User: The target is a CoA pyrophosphatase from an unclassified Corynebacterium. Where does this 68-residue minibinder sit on it?

Target: MGNIDLGVVEKHFHADRELGAMVQNHAKQAAVLVLLSGEAHARQLPADARVLLTHRSPSLRSHSGQISFPGGRVDSTDLNEVDCALREAWEETGLDRMSVIPLALLPQTYIRATKYPVRPVLGFAAQETAVGVIDYAETDDVFHAKLAHLIDPEQRFRVSYGSWVGDAFFYEGYVIWGFTALVLSALIQHAGWEQPWQRERIYPLAQVLARSKNNESSGY

Starting binder: MIELFVDELMKKMGGIFSKKFREAAIRLLNMILNGDDSSDEEREKAIEEFEKAFEENKKKWYEYWKKR

Co-folded model of the target and the binder:
């Protein structure tokens, strides 16, 4: 297997990979769609680039209120992880899979808390299609996040939970953290878009979430 | 390397994408993931070439999903 040079992702990836190798022996798989889009003429990446994100409904018992890429567990109807990512994006946002050009499958990554393996599927949309909330019981917000806002050093910080520390983003009242933030941080860093930001600004996760629009009910 | 991530996609999709598409995807992904110092003009050109290469595969892409 070749290496992606995604420094931050590789660092956390190795720790989670050891745990995932102990767990992943039995046919469990998830996929997420990392969909990049932009305006008609991308004069400067990342200034014109956006990434599709969702806000999980606060009413859910698990992962409630988290910001995530569209995605979910691969099921028996899926042909592969690409199919899964596109199906979940359609179910959650109405995204037409015919508007997506697949670009790559990124390295398998494991959700630290559940040890569930996740395949990030990188896609590109030449023009944005209509997306929105399909089922408010599952997802109550769908948006194309501006990468330029995520790159802004004032929007970046870190959160802590016990001995764990991870990158986080503030975005329009939401806090993006966990797996989603890990992938975004890796993308920004390895694409050469990163601006210096204050990595020593670390806040307790519960405190930050309490002040956010996330409305998360799960313990961390 | 970048080629392996594109090749993993190609493998999962059962060979519906051409060699030209593969090369265009690799070029674009290098600009996205390896911190390429490309100009805005070079990035726009790479995106155009990727979209053009996809157009040549578009029918197979749509037909792939109709089998579901």
């Amino acid at each position: 297997m070749g290496n992606i040079d995604l420094g931050v992702v590789e660092k956390h990836f190795h720790a989670d990979r050891e745990l995932g190798a102990m767990v992943q022996n039995h046919a469990k798989q998830a996929a997420v769609l990392v969909l990049l889009s932009g305006e008609a003429h991308a004069r400067q990446l990342p200034a014109d680039a956006r990434v599709l994100l969702t806000h999980r409904s606060p009413s859910l018992r698990s992962h409630s209120g988290q910001i995530s890429f569209p995605g979910g567990r691969v099921d028996s109807t899926d042909l592969n992880e690409v199919d899964c990512a596109l199906r979940e994006a359609w179910e959650e946002t109405g995204l037409d899979r015919m508007s997506v050009i697949p670009l790559a499958l990124l390295p398998q990554t494991y959700i630290r808390a559940t040890k569930y393996p996740v395949r990030p599927v990188l896609g590109f949309a030449a023009q944005e299609t209509a997306v929105g909330v399909i089922d408010y019981a599952e997802t109550d917000d769908v948006f194309h996040a501006k990468l330029a806002h995520l790159i802004d050093p004032e929007q970046r910080f870190r959160v802590s939970y016990g001995s764990w520390v991870g990158d986080a983003f503030f975005y329009e009242g939401y806090v993006i953290w966990g797996f989603t933030a890990l992938v975004l941080s890796a993308l920004i860093q390895h694409a050469g878009w990163e601006q210096p930001w204050q990595r020593e600004r670390i806040y307790p996760l519960a405190q930050v979430l309490a002040r956010s629009k996330n409305n998360e009910s799960s313990g961390y | 390397m970048i080629e392996l991530f594109v090749d993993e996609l190609m493998k999962k999709m059962g060979g519906i994408f051409s060699k030209k598409f593969r090369e265009a995807a690799i070029r674009l992904l290098n600009m996205i993931l390896n911190g390429d110092d490309s100009s805005d003009e070079e990035r726009e050109k790479a995106i155009e070439e990727f979209e053009k290469a996809f157009e040549e595969n578009k029918k197979k892409w749509y037909e792939y999903w109709k089998k579901r």

Advisor: Its three helices cover a largely hydrophobic target strand, Ile101 to Leu105, and reach an acidic patch around Glu81 and Asp83. All structures and binding changes here are computational predictions, not experimental observations.

User: What does F17R+D40R do?

Advisor: Predicted binding is greatly reduced, with no reliable placement of the binder. Originally, its loop residue Phe17 rests on target Pro102, and Asp40 in helix 3 meets target Arg43. The arginines may sacrifice hydrophobic contact and add repulsion.

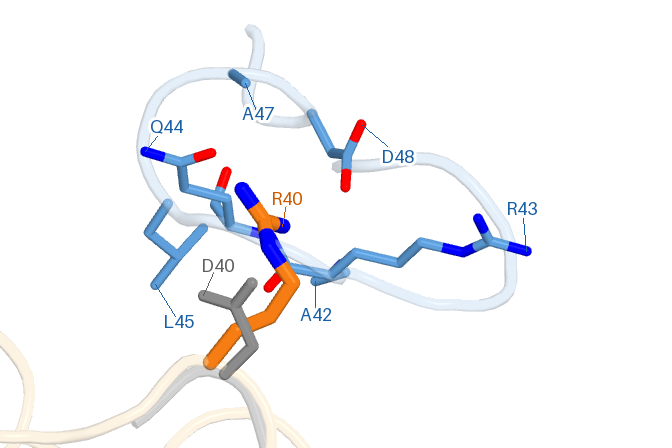
D40R is overlaid on the earlier pose near target Arg43 and Gln44, with the old side chain gray, the new orange and target residues blue. Each close-up shows one of several predicted models, with close polar atoms joined by dashes; the discussion ignores those that don't recur across predictions.

User: And M1Q+R68N?

Advisor: Predicted affinity decreases sharply, and the pose becomes uncertain. Binder Met1 has no steady contact, but terminal Arg68 forms salt bridges with target Asp78 and Asp83, which neutral asparagine cannot replace.

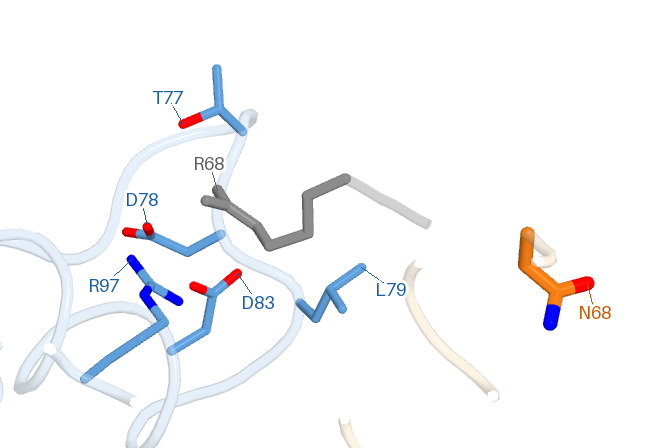
R68N is overlaid on the earlier pose near target Asp78 and Asp83.

User: What about F5M+I32V?

Advisor: Predicted binding is essentially unchanged, so the start remains the current lead. In helix 1, Met5 keeps phenylalanine's backbone hydrogen bond to target Leu105. In helix 2, Val32 trades target Leu36 for Leu45 and Trp193, perhaps an even hydrophobic exchange.

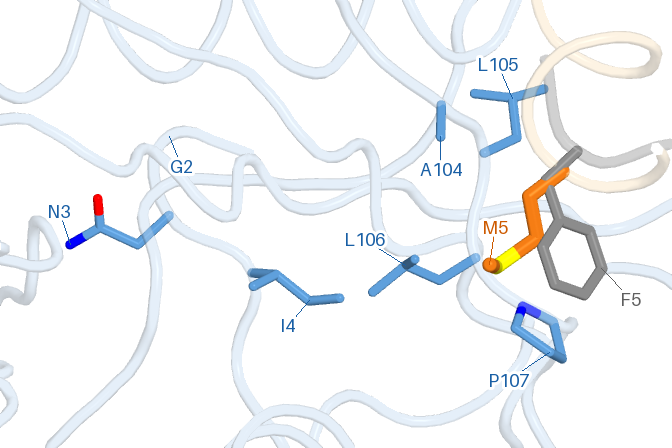
F5M appears beside target Leu105, Leu106 and Pro107.

User: How does M13V+L28M fare?

Advisor: Predicted affinity decreases. Shortening binder Met13 loses target Val82. Binder Met28 gains target Phe124, but binder Ile47 loses it, so the new contact may compensate for little.

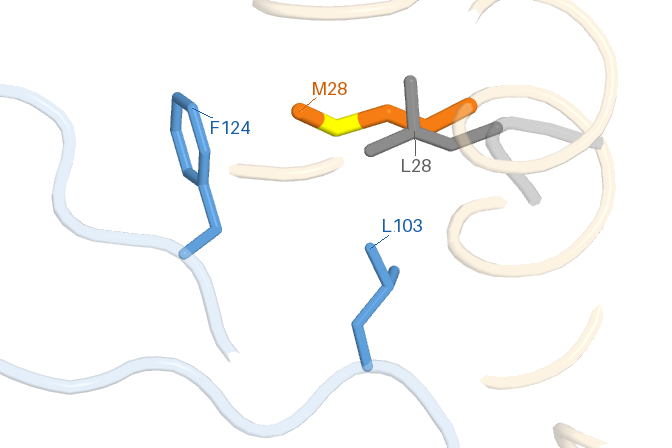
L28M is shown with target Leu103 and Phe124.

User: What happens with L9P+L29V?

Advisor: Predicted binding is severely reduced, leaving no dependable pose. Both binder leucines normally touch target Leu103. Proline probably distorts helix 1, while valine may not reach the strand from helix 2.

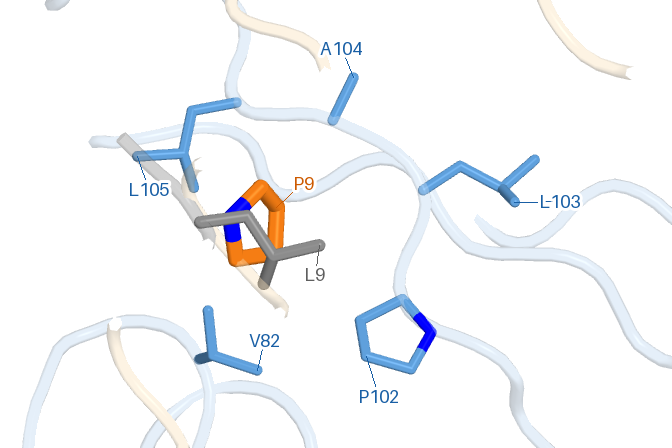
L9P is shown near target Pro102, Leu103 and Ala104.

User: And F21M+R68P?

Advisor: Predicted affinity decreases steeply. Binder position 21 loses target Ile101, position 68 loses its salt bridges and its hydrogen bond to target Thr77, and the binder shifts. Either mutation could be responsible.

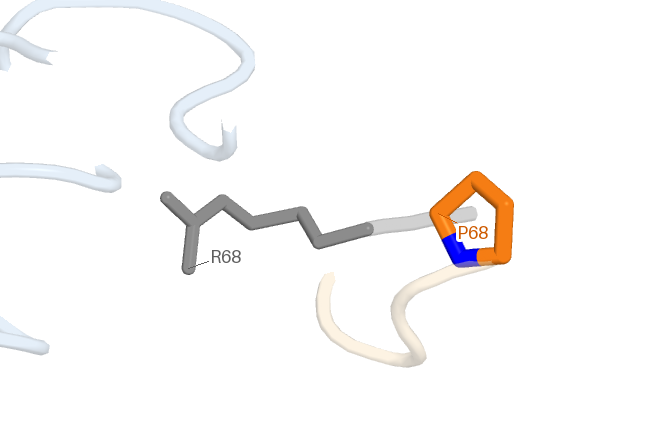
R68P is shown with the old binder overlaid on the new pose and no target residue close enough to draw.

User: What does K12R+R43Y do?

Advisor: Predicted binding is improved, making this design the current lead. In helix 1, Arg12 keeps lysine's contacts, including the salt bridge to target Glu81, and now also lies against that residue, despite nearby target Arg119. Binder Tyr43 retains contact with target Leu45, which may prefer a ring to a charge. Neither mutation's contribution is isolated.

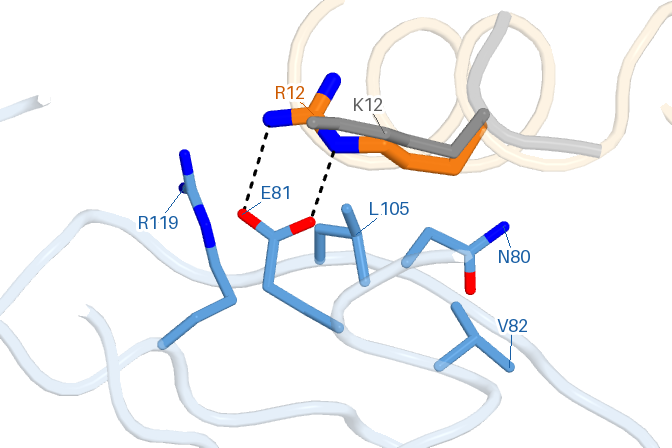
K12R appears with target Asn80, Glu81 and Arg119.

User: What about adding F54Y+Y62H?

Advisor: Predicted affinity increases, and both helix 3 mutations join the current lead. Tyr54 keeps phenylalanine's contact with target Ile101. His62 stays against target Met98 and adds a hydrogen bond to its backbone. Binder Trp61 also bonds to target Val100's backbone, and binder Asp40 forms a salt bridge with target Arg43. These polar gains plausibly outweigh losses elsewhere.

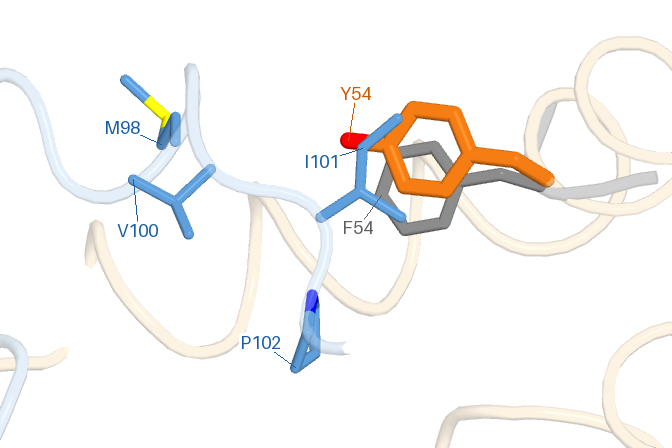
F54Y is shown near target Val100, Ile101 and Pro102.

User: How does L33N+D40H compare?

Advisor: Predicted binding is greatly reduced. Binder Leu33 sits against target Ala191, which polar asparagine only grazes, and binder His40 loses the salt bridge to target Arg43. Both losses may matter.

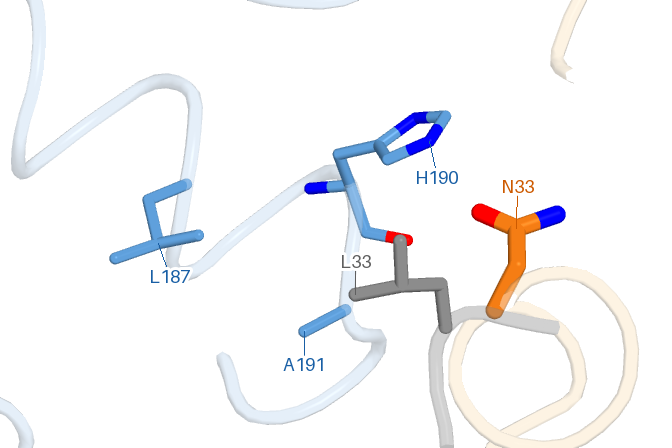
L33N appears beside target Leu187, His190 and Ala191.

User: And V6G+G35L?

Advisor: Predicted affinity decreases sharply, with no convincing pose. Both original binder residues only brush the target, so contacts explain little. Glycine may loosen helix 1, and leucine may strain the loop at position 35.

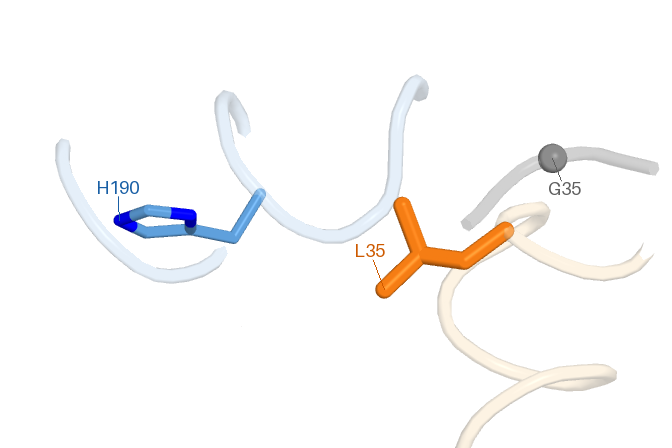
G35L is shown with target His190.

User: What comes of R12N+Y54R?

Advisor: Predicted binding is strongly reduced, and placement is uncertain. Asparagine cannot keep the salt bridge to target Glu81, while arginine replaces the ring beside target Ile101 with a charge, probably a poor match.

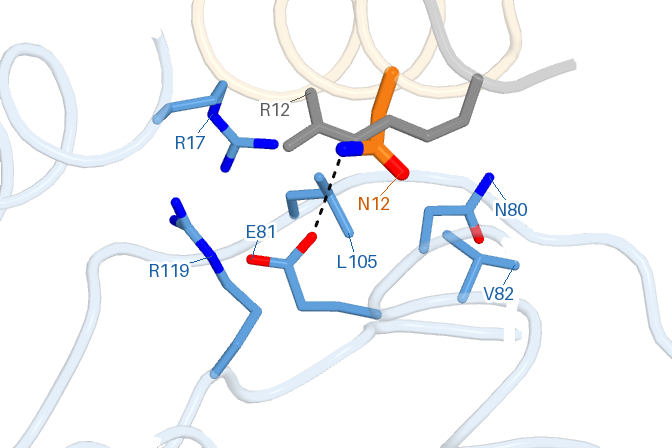
R12N appears near target Asn80, Glu81 and Leu105.

User: What about R12E+F21L?

Advisor: Predicted affinity decreases greatly, without a trustworthy pose. Glutamate would face target Glu81, likely turning attraction into repulsion. Leucine may also cover target Ile101 less well than binder Phe21 does.

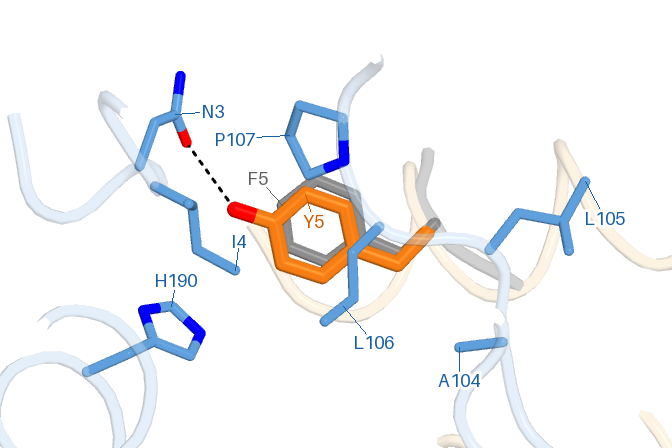
F5Y appears beside target Leu105, Leu106 and Pro107.

User: Before that comparison comes F5Y+Y64R. How does that design fare?

Advisor: Predicted binding is greatly reduced. Binder Tyr5 keeps phenylalanine's contacts. Binder Tyr64 lies against target Leu79 and hydrogen-bonds to target Asp83, whereas arginine makes a salt bridge with Asp83 but loses Leu79. Charge may not repay the lost ring contact, though Tyr5's hydroxyl could also carry a cost. Neither this design nor R12E+F21L replaces the current lead.

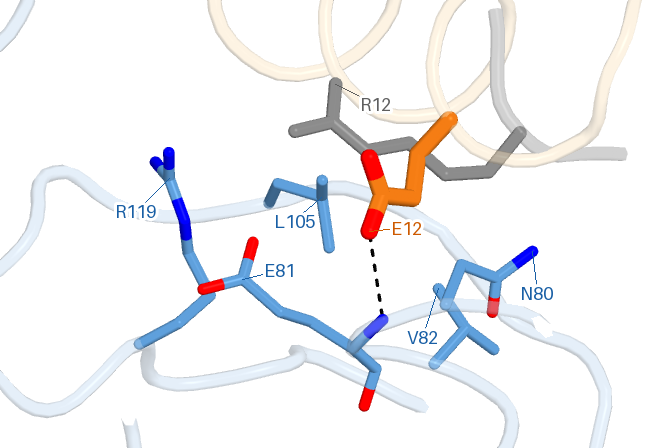
R12E is shown with target Glu81 and Arg119.

User: And R12A+L33K?

Advisor: Predicted affinity decreases steeply, and no clear pose emerges. Alanine removes the charge that pairs with target Glu81, while lysine brings a probably unwelcome charge toward nonpolar target Ala191.

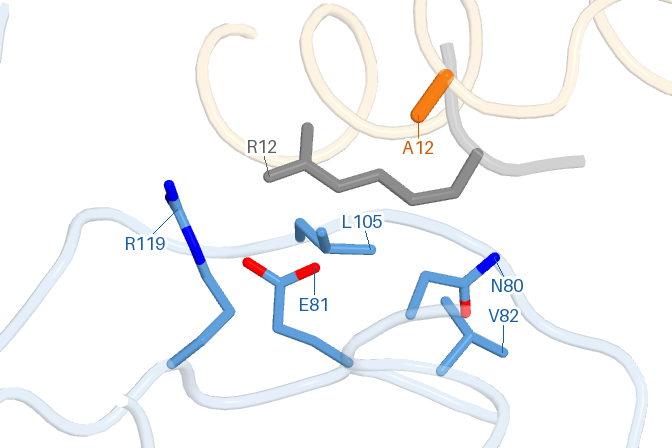
R12A is overlaid on the earlier pose near target Asn80 and Glu81.

User: What does L9Y+W65Y do?

Advisor: Predicted binding is severely reduced, with the pose unresolved. Binder Leu9 fits against target Pro102 through Leu105, where tyrosine may be too bulky. Binder Trp65 spans target Asp83, Leu86, Arg97 and Met98, where tyrosine may be too small.

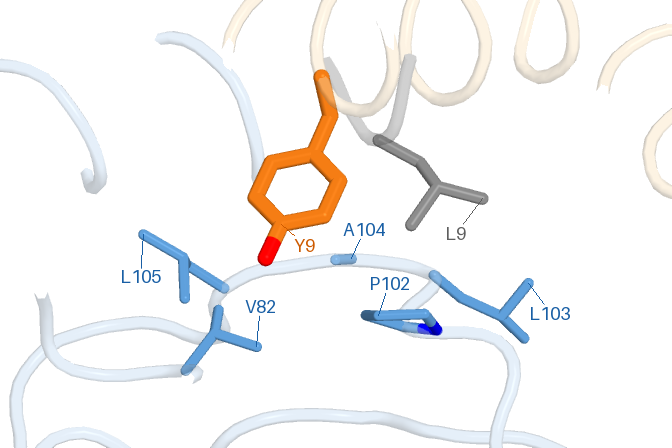
L9Y appears beside target Pro102 through Leu105.

User: How does F21Y+L33F fare?

Advisor: Predicted affinity increases, and this design becomes the current lead. In helix 2, Tyr21 exchanges contact with target Ile101 for a hydrogen bond to target Pro102's backbone. Phe33 reaches beyond target Ala191 to Leu122, Leu187 and His190, apparently filling a mostly hydrophobic patch better than leucine. Either mutation or both may help.

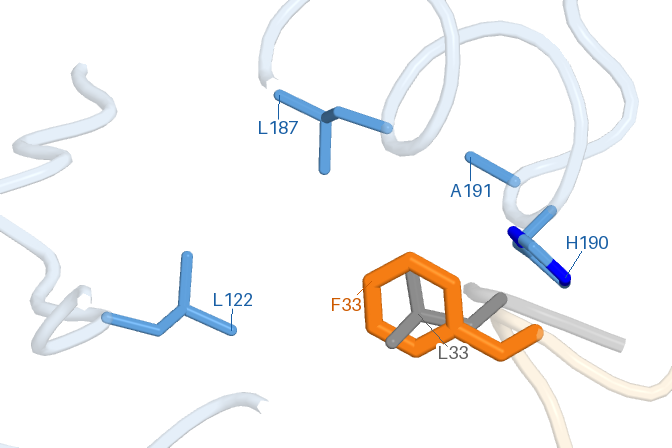
L33F is shown with target Leu122, Leu187, His190 and Ala191.

User: Which design is best overall?

Advisor: The one carrying K12R+F21Y+L33F+R43Y+F54Y+Y62H, whose predicted binding is greatly improved over the start, with a confidently modelled interface.

Final binder: MIELFVDELMKRMGGIFSKKYREAAIRLLNMIFNGDDSSDEEYEKAIEEFEKAYEENKKKWHEYWKKR

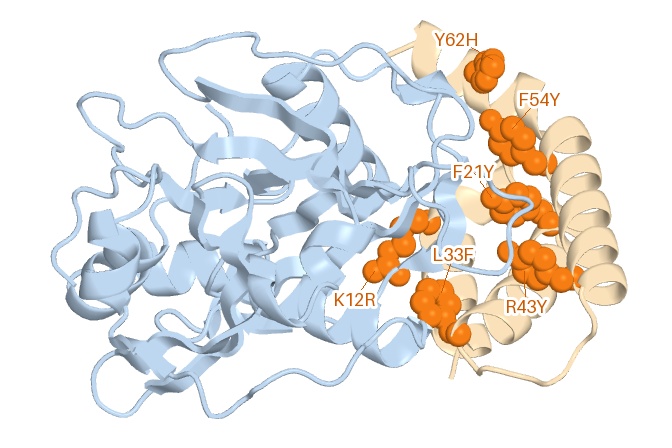
The final complex shows the target in pale blue and the binder in pale orange, with mutated side chains as orange spheres.

User: What does this target want from a binder?

Advisor: The predictions favor hydrophobic cover for the target's Ile101 to Leu105 strand, supplied by binder Leu9, Phe17, Leu29, Phe50 and Tyr54. They also favor large rings on either side: binder Phe33 near target Leu187, and binder Trp61 and Trp65 near target Leu86.

Around this core, they favor arginines at binder positions 12 and 68, facing target Glu81 and Asp83, and side chains that hydrogen-bond to the target's backbone, as binder Tyr21, Trp61 and His62 do.

They disfavor removing those positive charges, putting polar or charged residues at binder position 33, shortening Met13, and placing proline or glycine within helix 1. Because the mutations come in pairs, each single-position preference remains an inference.